Minibinder variants against the gammaproteobacterial nucleoside diphosphate kinase regulator

Target sequence: MPEEMKHSLIISESDYRRLSHLVDVSRSTATYELDEELAKADICPDESLPGSVVALYDSVVFRDMKTDAEKTVTIVMPWESSVAKLRISILSPVGTALIGEPLGAIINWPLLNDRSAQLKIVEIKRSREVAQHG

Starting binder sequence: PFYKEAKKFFKKMGKFLKRVEKSDDTDEIYKEALKYVKKNPDAFLFFYLIYFKRSDDLSKKQKKFLKRLFKQLEKENQ

In silico complex, binder last:
């Protein structure tokens, strides 16, 4: 039975409150998965959040380990998502998979035909954007 | 867990791409696909970002179809 859920996930106190509220009001399949992740998170004071751990409103640079292409996405609340600005909802499968992950982590992302891509987090750019409750 | 929803999305997109490859007229497929991706725009964004660079997996017709979808979402989801 897996301890494979990331017991070392670290989430700031303010992000925990925002995300818990989101889970509470949304009650969807996507929020169910986020709720499981939050239940296992270590909560720290906002000022103690390591810069090496993906947090809400961070811009995450990831590298496709096959193609060496690098892409950047920003994790935001659902109502703030924007395809044009590469802002993805925390409730998306990508957002949920990235939150709390450390710099250097490799995400095995599913592809078509039972293949997967290995995506490495190579940079985390911390943002101070003001979050809004939905 | 998290990957279940991503797998479902990718399976559905795979079905659209197979239909596109077999069809001489893709407009009806495009309308159906657009409705679907509008429900999950973030999943499509990530699918598009990864697959566009992996051209060996997609025909030129399939890439044109995905680019059409991406451009429409970009326009609508500013």
């Amino acid at each position: 039975m897996p301890e494979e859920m990331k017991h070392s996930l670290i989430i700031s106190e303010s992000d925990y409150r925002r995300l818990s509220h989101l889970v509470d009001v949304s009650r969807s399949t996507a929020t169910y998965e986020l709720d499981e992740e939050l239940a296992k998170a270590d909560i720290c004071p906002d000022e103690s959040l390591p810069g090496s751990v993906v947090a809400l409103y961070d811009s995450v640079v990831f590298r496709d380990m096959k193609t060496d292409a690098e892409k950047t996405v920003t994790i935001v609340m659902p109502w703030e998502s924007s395809v044009a600005k590469l802002r993805i909802s925390i409730l998306s499968p990508v957002g949920t998979a990235l939150i709390g992950e450390p710099l250097g982590a490799i995400i095995n992302w599913p592809l078509l035909n039972d293949r997967s891509a290995q995506l490495k987090i190579v940079e985390i750019k911390r943002s101070r954007e003001v979050a809004q409750h939905g | 867990p998290f990957y279940k929803e991503a797998k479902k999305f990718f399976k559905k997109m795979g079905k659209f791409l197979k239909r596109v490859e077999k069809s001489d007229d893709t407009d009806e497929i495009y309308k159906e696909a657009l409705k679907y991706v509008k429900k999950n725009p973030d999943a499509f964004l990530f699918f598009y970002l990864i697959y566009f660079k992996r051209s060996d997996d997609l025909s030129k017709k399939q890439k044109k179809f995905l680019k059409r979808l991406f451009k429409q979402l970009e326009k609508e989801n500013q």

All structures here are predicted, and every outcome is computed from the modelled interface rather than measured.

1. The first mutant combines Phe10→Met and Asn77→Tyr, and it comes out level with the starting design in the prediction. In binder helix 1, Phe10 rests on target Pro110 and Leu111, whereas methionine lies against Leu111 and Leu112, and binder Ala6 picks up Pro110. In helix 4, Tyr77 keeps the hydrogen bond to target Ser82, which uses the binder's backbone, and still touches Val83. Contacts seem mostly to be redistributed, and the starting design remains the incumbent, the best so far and the basis for the next mutant.

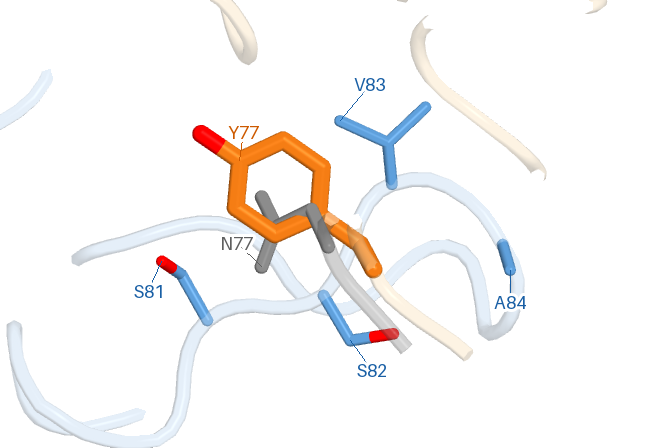
Asn77→Tyr beside target Ser82 and Val83, with the old side chain in gray, the new one in orange and target residues in blue. In every panel, a dashed line is a polar contact in that particular model; the text goes by what most predictions agree on, which may be fewer bonds.

2. Arg54→Lys comes out behind. From a binder loop, Arg54 forms a salt bridge with target Asp64 and lies against Leu111 and the like-charged Lys66. Lysine preserves the charge, but it cannot be placed with confidence in the model, so the contacts offer no firm explanation.

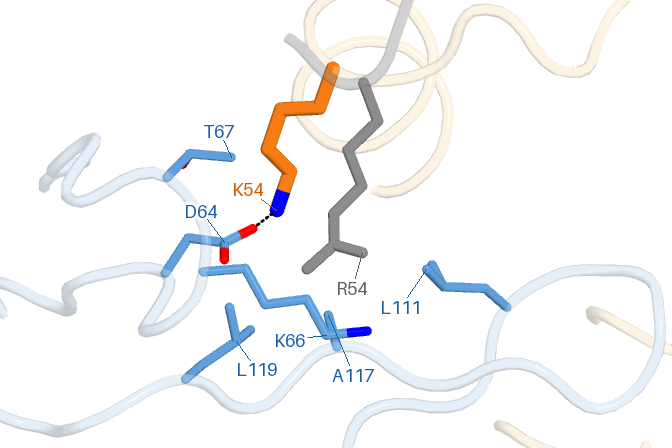
Arg54→Lys near target Asp64, Lys66 and Leu111.

3. With Leu17→Phe, the prediction is essentially unchanged. Leu17, in helix 1, only grazes target Leu112, and the larger ring makes fuller contact with it. Extra nonpolar contact at this edge of the interface apparently adds little, and leucine stays.

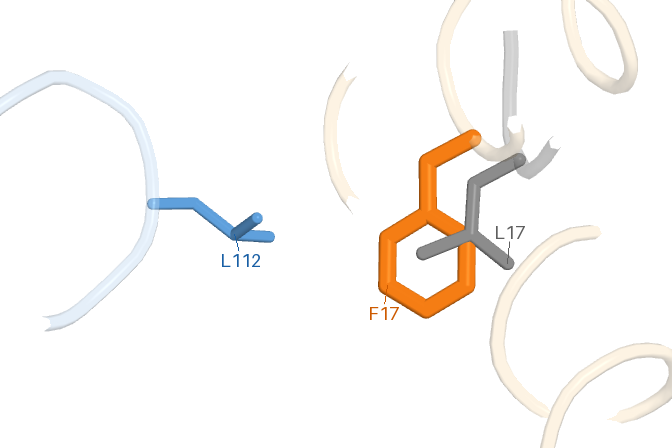
Leu17→Phe next to target Leu112.

4. Phe10→Val puts the mutant ahead. Valine keeps the ring's contacts with target Pro110 and Leu111 and adds Leu112. Elsewhere in helix 1, binder Phe2 gains target Pro93 and binder Ala6 gains Pro110. A compact, branched side chain may let the helix settle more snugly against this nonpolar strand. This mutant becomes the incumbent.

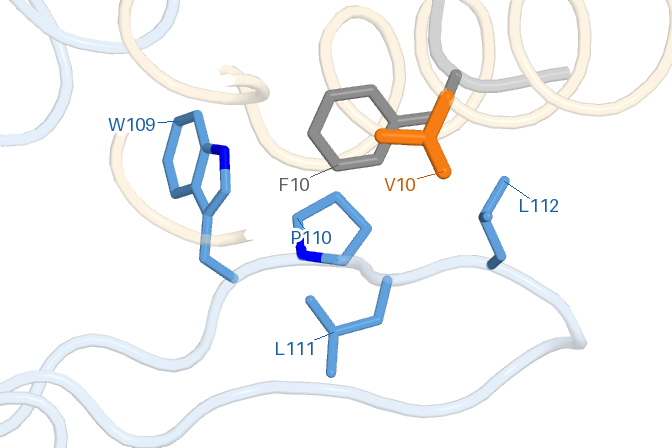
Phe10→Val against target Trp109, Pro110, Leu111 and Leu112.

5. Asp42→Phe and Phe46→Met, both in helix 3, together finish about even with the incumbent. Asp42 touches target Ile88 and Ser92 and hydrogen-bonds to the backbone of Ser89. Phenylalanine trades that bond for wider contact, reaching target Ser81 and Val83. Phe46 sits among target Phe62, Val94, Trp109 and Leu119, and methionine keeps all but Leu119. Gains and losses may cancel, and neither substitution is kept.

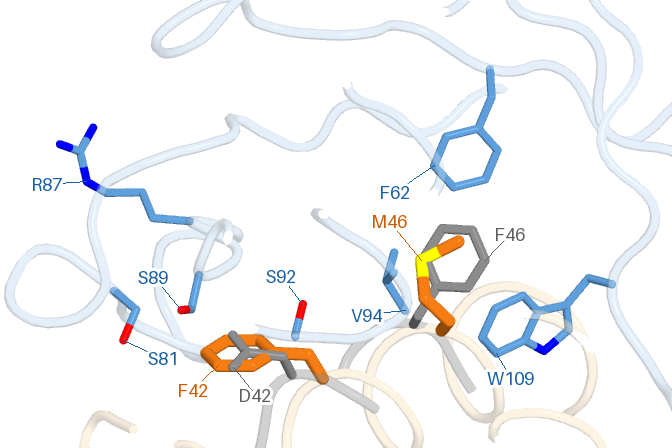
Asp42→Phe and Phe46→Met among target Phe62, Ser89, Ser92, Val94 and Trp109.

6. Phe46→Asp falls behind in the prediction. Aspartate hydrogen-bonds to target Ser92 and the backbone of Val94, but gives up Phe62, Trp109 and Leu119. Nearby, binder Asp42 loses target Ile88 and binder Leu45 loses Leu86. The likely lesson is that new hydrogen bonds do not repay the cost of replacing a large ring with a charge in a hydrophobic pocket.

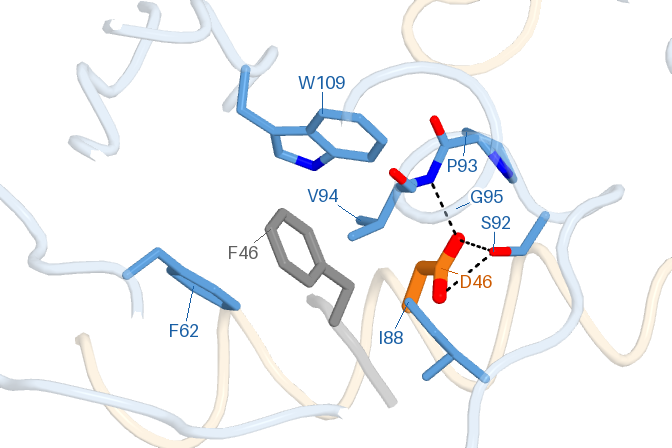
Phe46→Asp with target Phe62, Ser92, Val94 and Trp109.

7. Phe2→Tyr makes no appreciable difference. Near the start of helix 1, Phe2 touches target Pro93 and Thr96. Tyrosine keeps Pro93, exchanges Thr96 for Ala97, Ile107 and Trp109, and hydrogen-bonds to the backbone of Asn108. Meanwhile binder Phe47 loses target Leu112, which may offset the gain. The incumbent stands.

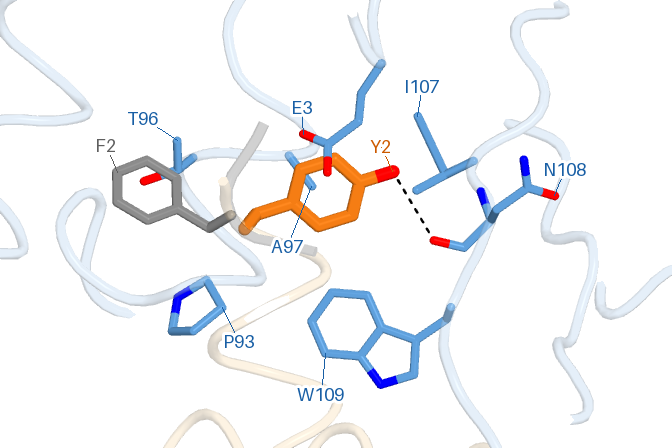
Phe2→Tyr near target Pro93, Thr96, Ala97 and Asn108.

8. The pair Pro1→Asn and Ala43→Asn comes out ahead. At the binder's N-terminus, proline and asparagine alike only brush target Glu33. In helix 3, Ala43 has no consistent partner, while Asn43 reaches target Trp109. That contact is a plausible source of the gain, but neither substitution is tested alone, so the credit stays with the pair. Both are carried forward.

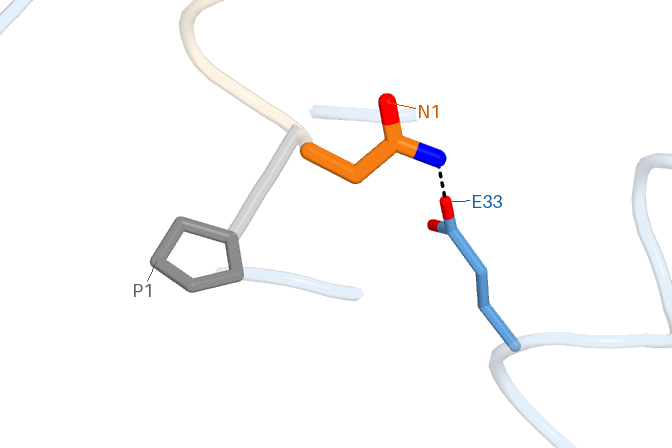
Pro1→Asn near target Glu33, with the old binder superimposed on the new pose.

9. Phe2→Tyr, now made in the new incumbent, ends in a tie. Here binder Phe2 already reaches target Pro93, Val94, Ala97, Ile107 and Trp109. Tyrosine again bonds to the backbone of target Asn108, but retains packing only with Pro93 and Ala97. The hydrogen bond seems to be bought with nonpolar contact, and phenylalanine stays.

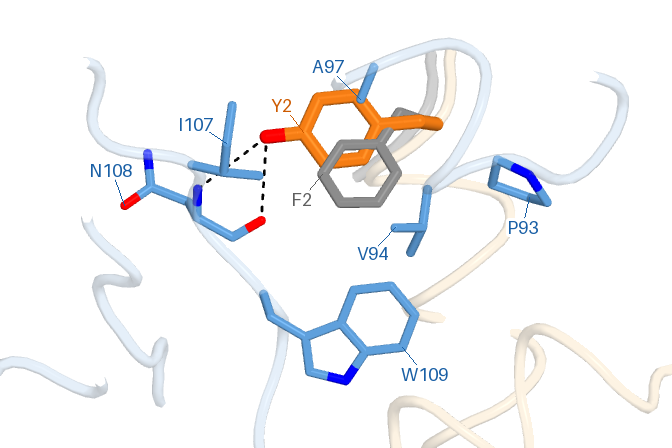
Phe2→Tyr among target Pro93, Ala97, Ile107, Asn108 and Trp109.

10. Asp42→Glu with Phe46→Tyr lands far behind. The longer glutamate hydrogen-bonds to target Ser81 instead of the Ser89 backbone and leaves Ile88. Tyr46 holds target Val94 and Trp109 but loses Phe62, Val73 and Leu119. In helix 4, binder Phe70 and Leu73 both come away from target Val83. A hydroxyl may fit the nonpolar pocket poorly, and the longer acid may overshoot its backbone partner, but their effects cannot be separated.

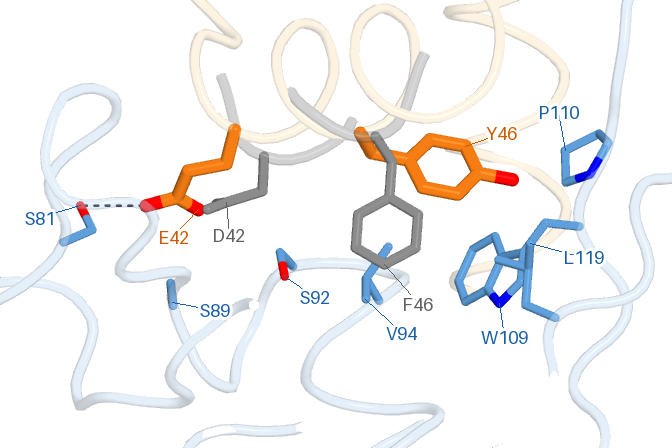
Asp42→Glu and Phe46→Tyr with target Ser81, Ser89, Val94, Trp109 and Leu119.

11. A mutant carrying Asp42→Asn and Lys53→Ile trails the incumbent. Asn42 preserves the contacts of aspartate and adds a hydrogen bond to target Ser81. At the end of helix 3, Lys53 lies against target Ala69 and the like-charged Lys71. Isoleucine removes that repulsion and also touches target Asp64 and Thr67. These contacts look favorable and do not explain the result, though losing the charge at 42 or putting a nonpolar group among polar residues could carry a cost.

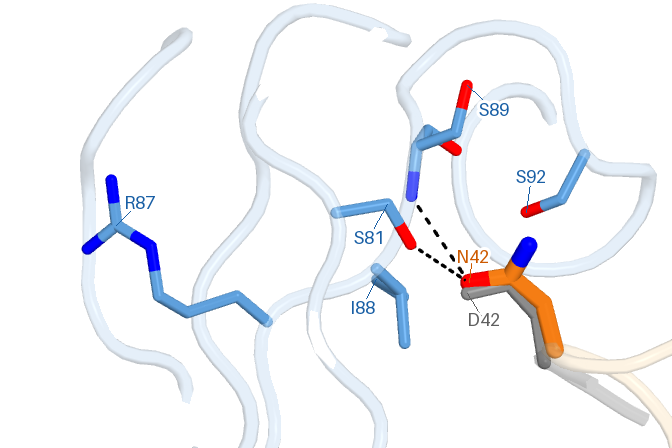
Asp42→Asn beside target Ser81, Ile88, Ser89 and Ser92.

12. Arg54→Asp comes out on a par with the incumbent. Reversing the charge removes the salt bridge to target Asp64, but also ends the unfavorable approach to Lys66 and Arg115. Aspartate instead pairs with target Lys71 and touches Ala69, while binder Ile50 loses target Trp109. This patch carries both charges and seems able to offer a partner to either sign. Arg54 is retained.

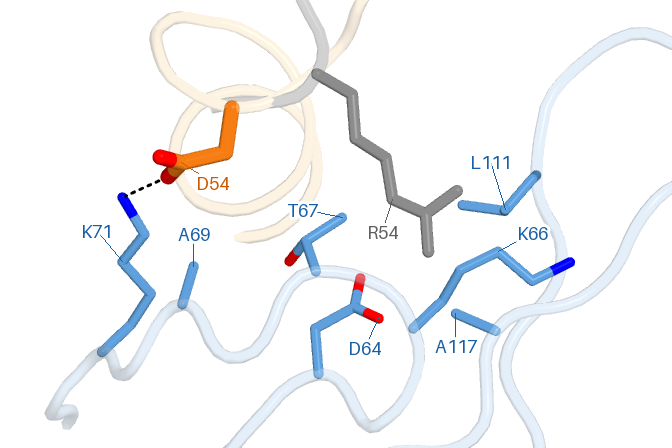
Arg54→Asp among target Asp64, Lys66, Ala69 and Lys71.

13. Together, Asp42→Tyr and Asn43→Ser leave the mutant behind in the prediction. Tyr42 lies on target Pro93, giving up Ile88, Ser92 and the bond to the Ser89 backbone. The shorter Ser43 loses target Trp109 and finds no lasting replacement, and a salt bridge from binder Lys7 to target Asp114 also disappears. Lost contacts at either position could account for the decline.

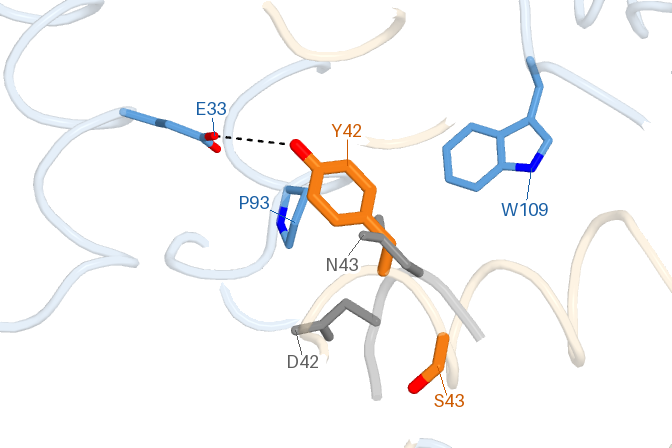
Asp42→Tyr and Asn43→Ser near target Pro93 and Trp109, with the old binder superimposed on the new pose.

14. Leu49→Arg comes out behind by a wide margin. Both side chains extend from helix 3 to target Lys71, but leucine can lie along the lysine's hydrocarbon stem without bringing a positive charge near it. The mutant also loses the contact of binder Leu73 with target Val83 and the bridge from binder Lys7 to target Asp114. Arginine's charge and length may disturb how the whole binder sits, although the local contacts barely hint at so large an effect.

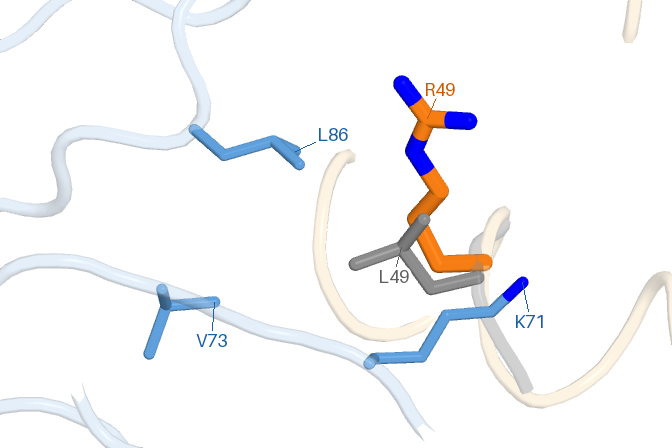
Leu49→Arg beside target Lys71, Val73 and Leu86.

15. Lys53→Asp moves ahead in the prediction. Aspartate keeps the contact with target Ala69 and turns the like-charge encounter with Lys71 into a salt bridge. Binder Asn77 also settles against target Ser82. Charge complementarity is the likely reason, and it fits mutant 11, where isoleucine at this position offers Lys71 no opposite charge. Asp53 joins the incumbent.

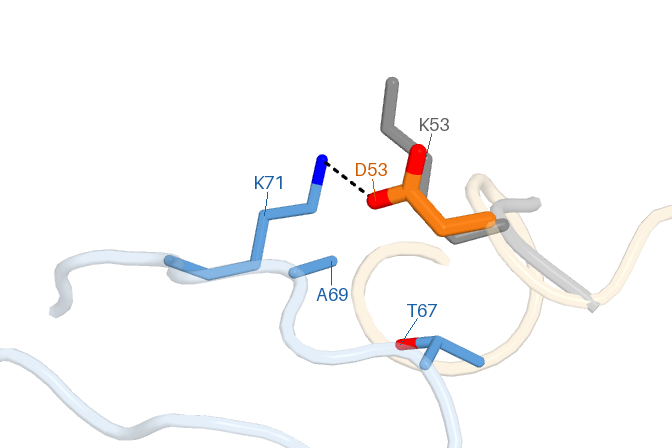
Lys53→Asp with target Thr67, Ala69 and Lys71.

16. With Phe47→Ile, the mutant drops behind. Phe47, in helix 3, rests on target Leu112, whereas isoleucine only skims Trp109, Pro110 and Leu111. Binder Ile50 gains target Leu111 and Leu119, and binder Asp57 pairs with Lys66, but binder Asn77 loses Ser82. The shorter side chain probably lacks the reach of the ring, and the gains elsewhere do not appear to compensate. Phe47 stays.

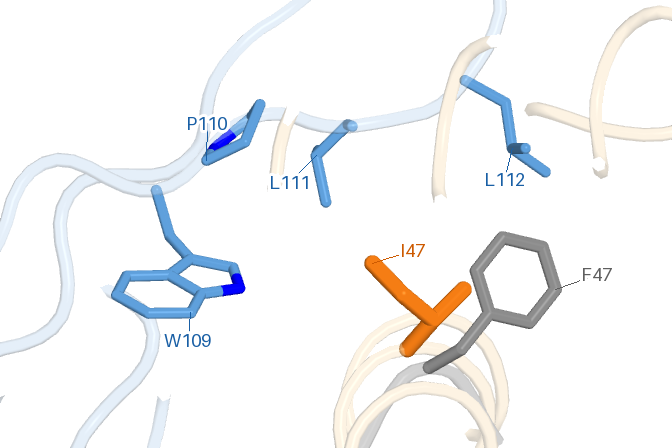
Phe47→Ile along target Trp109, Pro110, Leu111 and Leu112.

The best design overall is mutant 15, which carries Pro1→Asn, Phe10→Val, Ala43→Asn and Lys53→Asp. It comes out far ahead of the starting design in the prediction, and its interface is modelled with confidence.

Final binder sequence: NFYKEAKKFVKKMGKFLKRVEKSDDTDEIYKEALKYVKKNPDNFLFFYLIYFDRSDDLSKKQKKFLKRLFKQLEKENQ

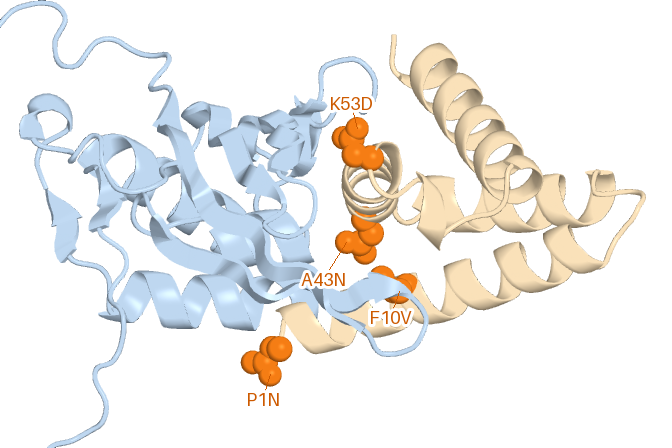
The whole final complex, with the target in pale blue, the binder in pale orange and the side chains that differ from the start as orange spheres.

Against this target, the predictions favor a nonpolar center supplied by binder helices 1 and 3. Phe46 fills the pocket formed by target Phe62, Val94, Trp109 and Leu119, where methionine appears tolerable in a paired substitution. Along the target strand from Trp109 to Leu112, they favor a compact valine at binder position 10 and phenylalanine over isoleucine at 47. Binder Tyr3 and Tyr51 also line this strand, and Leu45, Phe70 and Leu73 cover target Val83, though none of these is varied.

Around that center, the predictions favor well-matched polar groups: Asp53 opposite target Lys71, and asparagines at binder positions 1 and 43, supported only as a pair. Asp42, bonded to the backbone of target Ser89, is a reasonable choice to keep, although its replacements are all tested alongside other substitutions. Binder position 54 accepts arginine or aspartate, while lysine fares worse, and larger side chains at 2 and 17 bring no predicted benefit. The changes to avoid, by these predictions, are aspartate and possibly tyrosine at 46, and a positive charge near target Lys71, whether lysine at 53 or, above all, arginine in place of Leu49.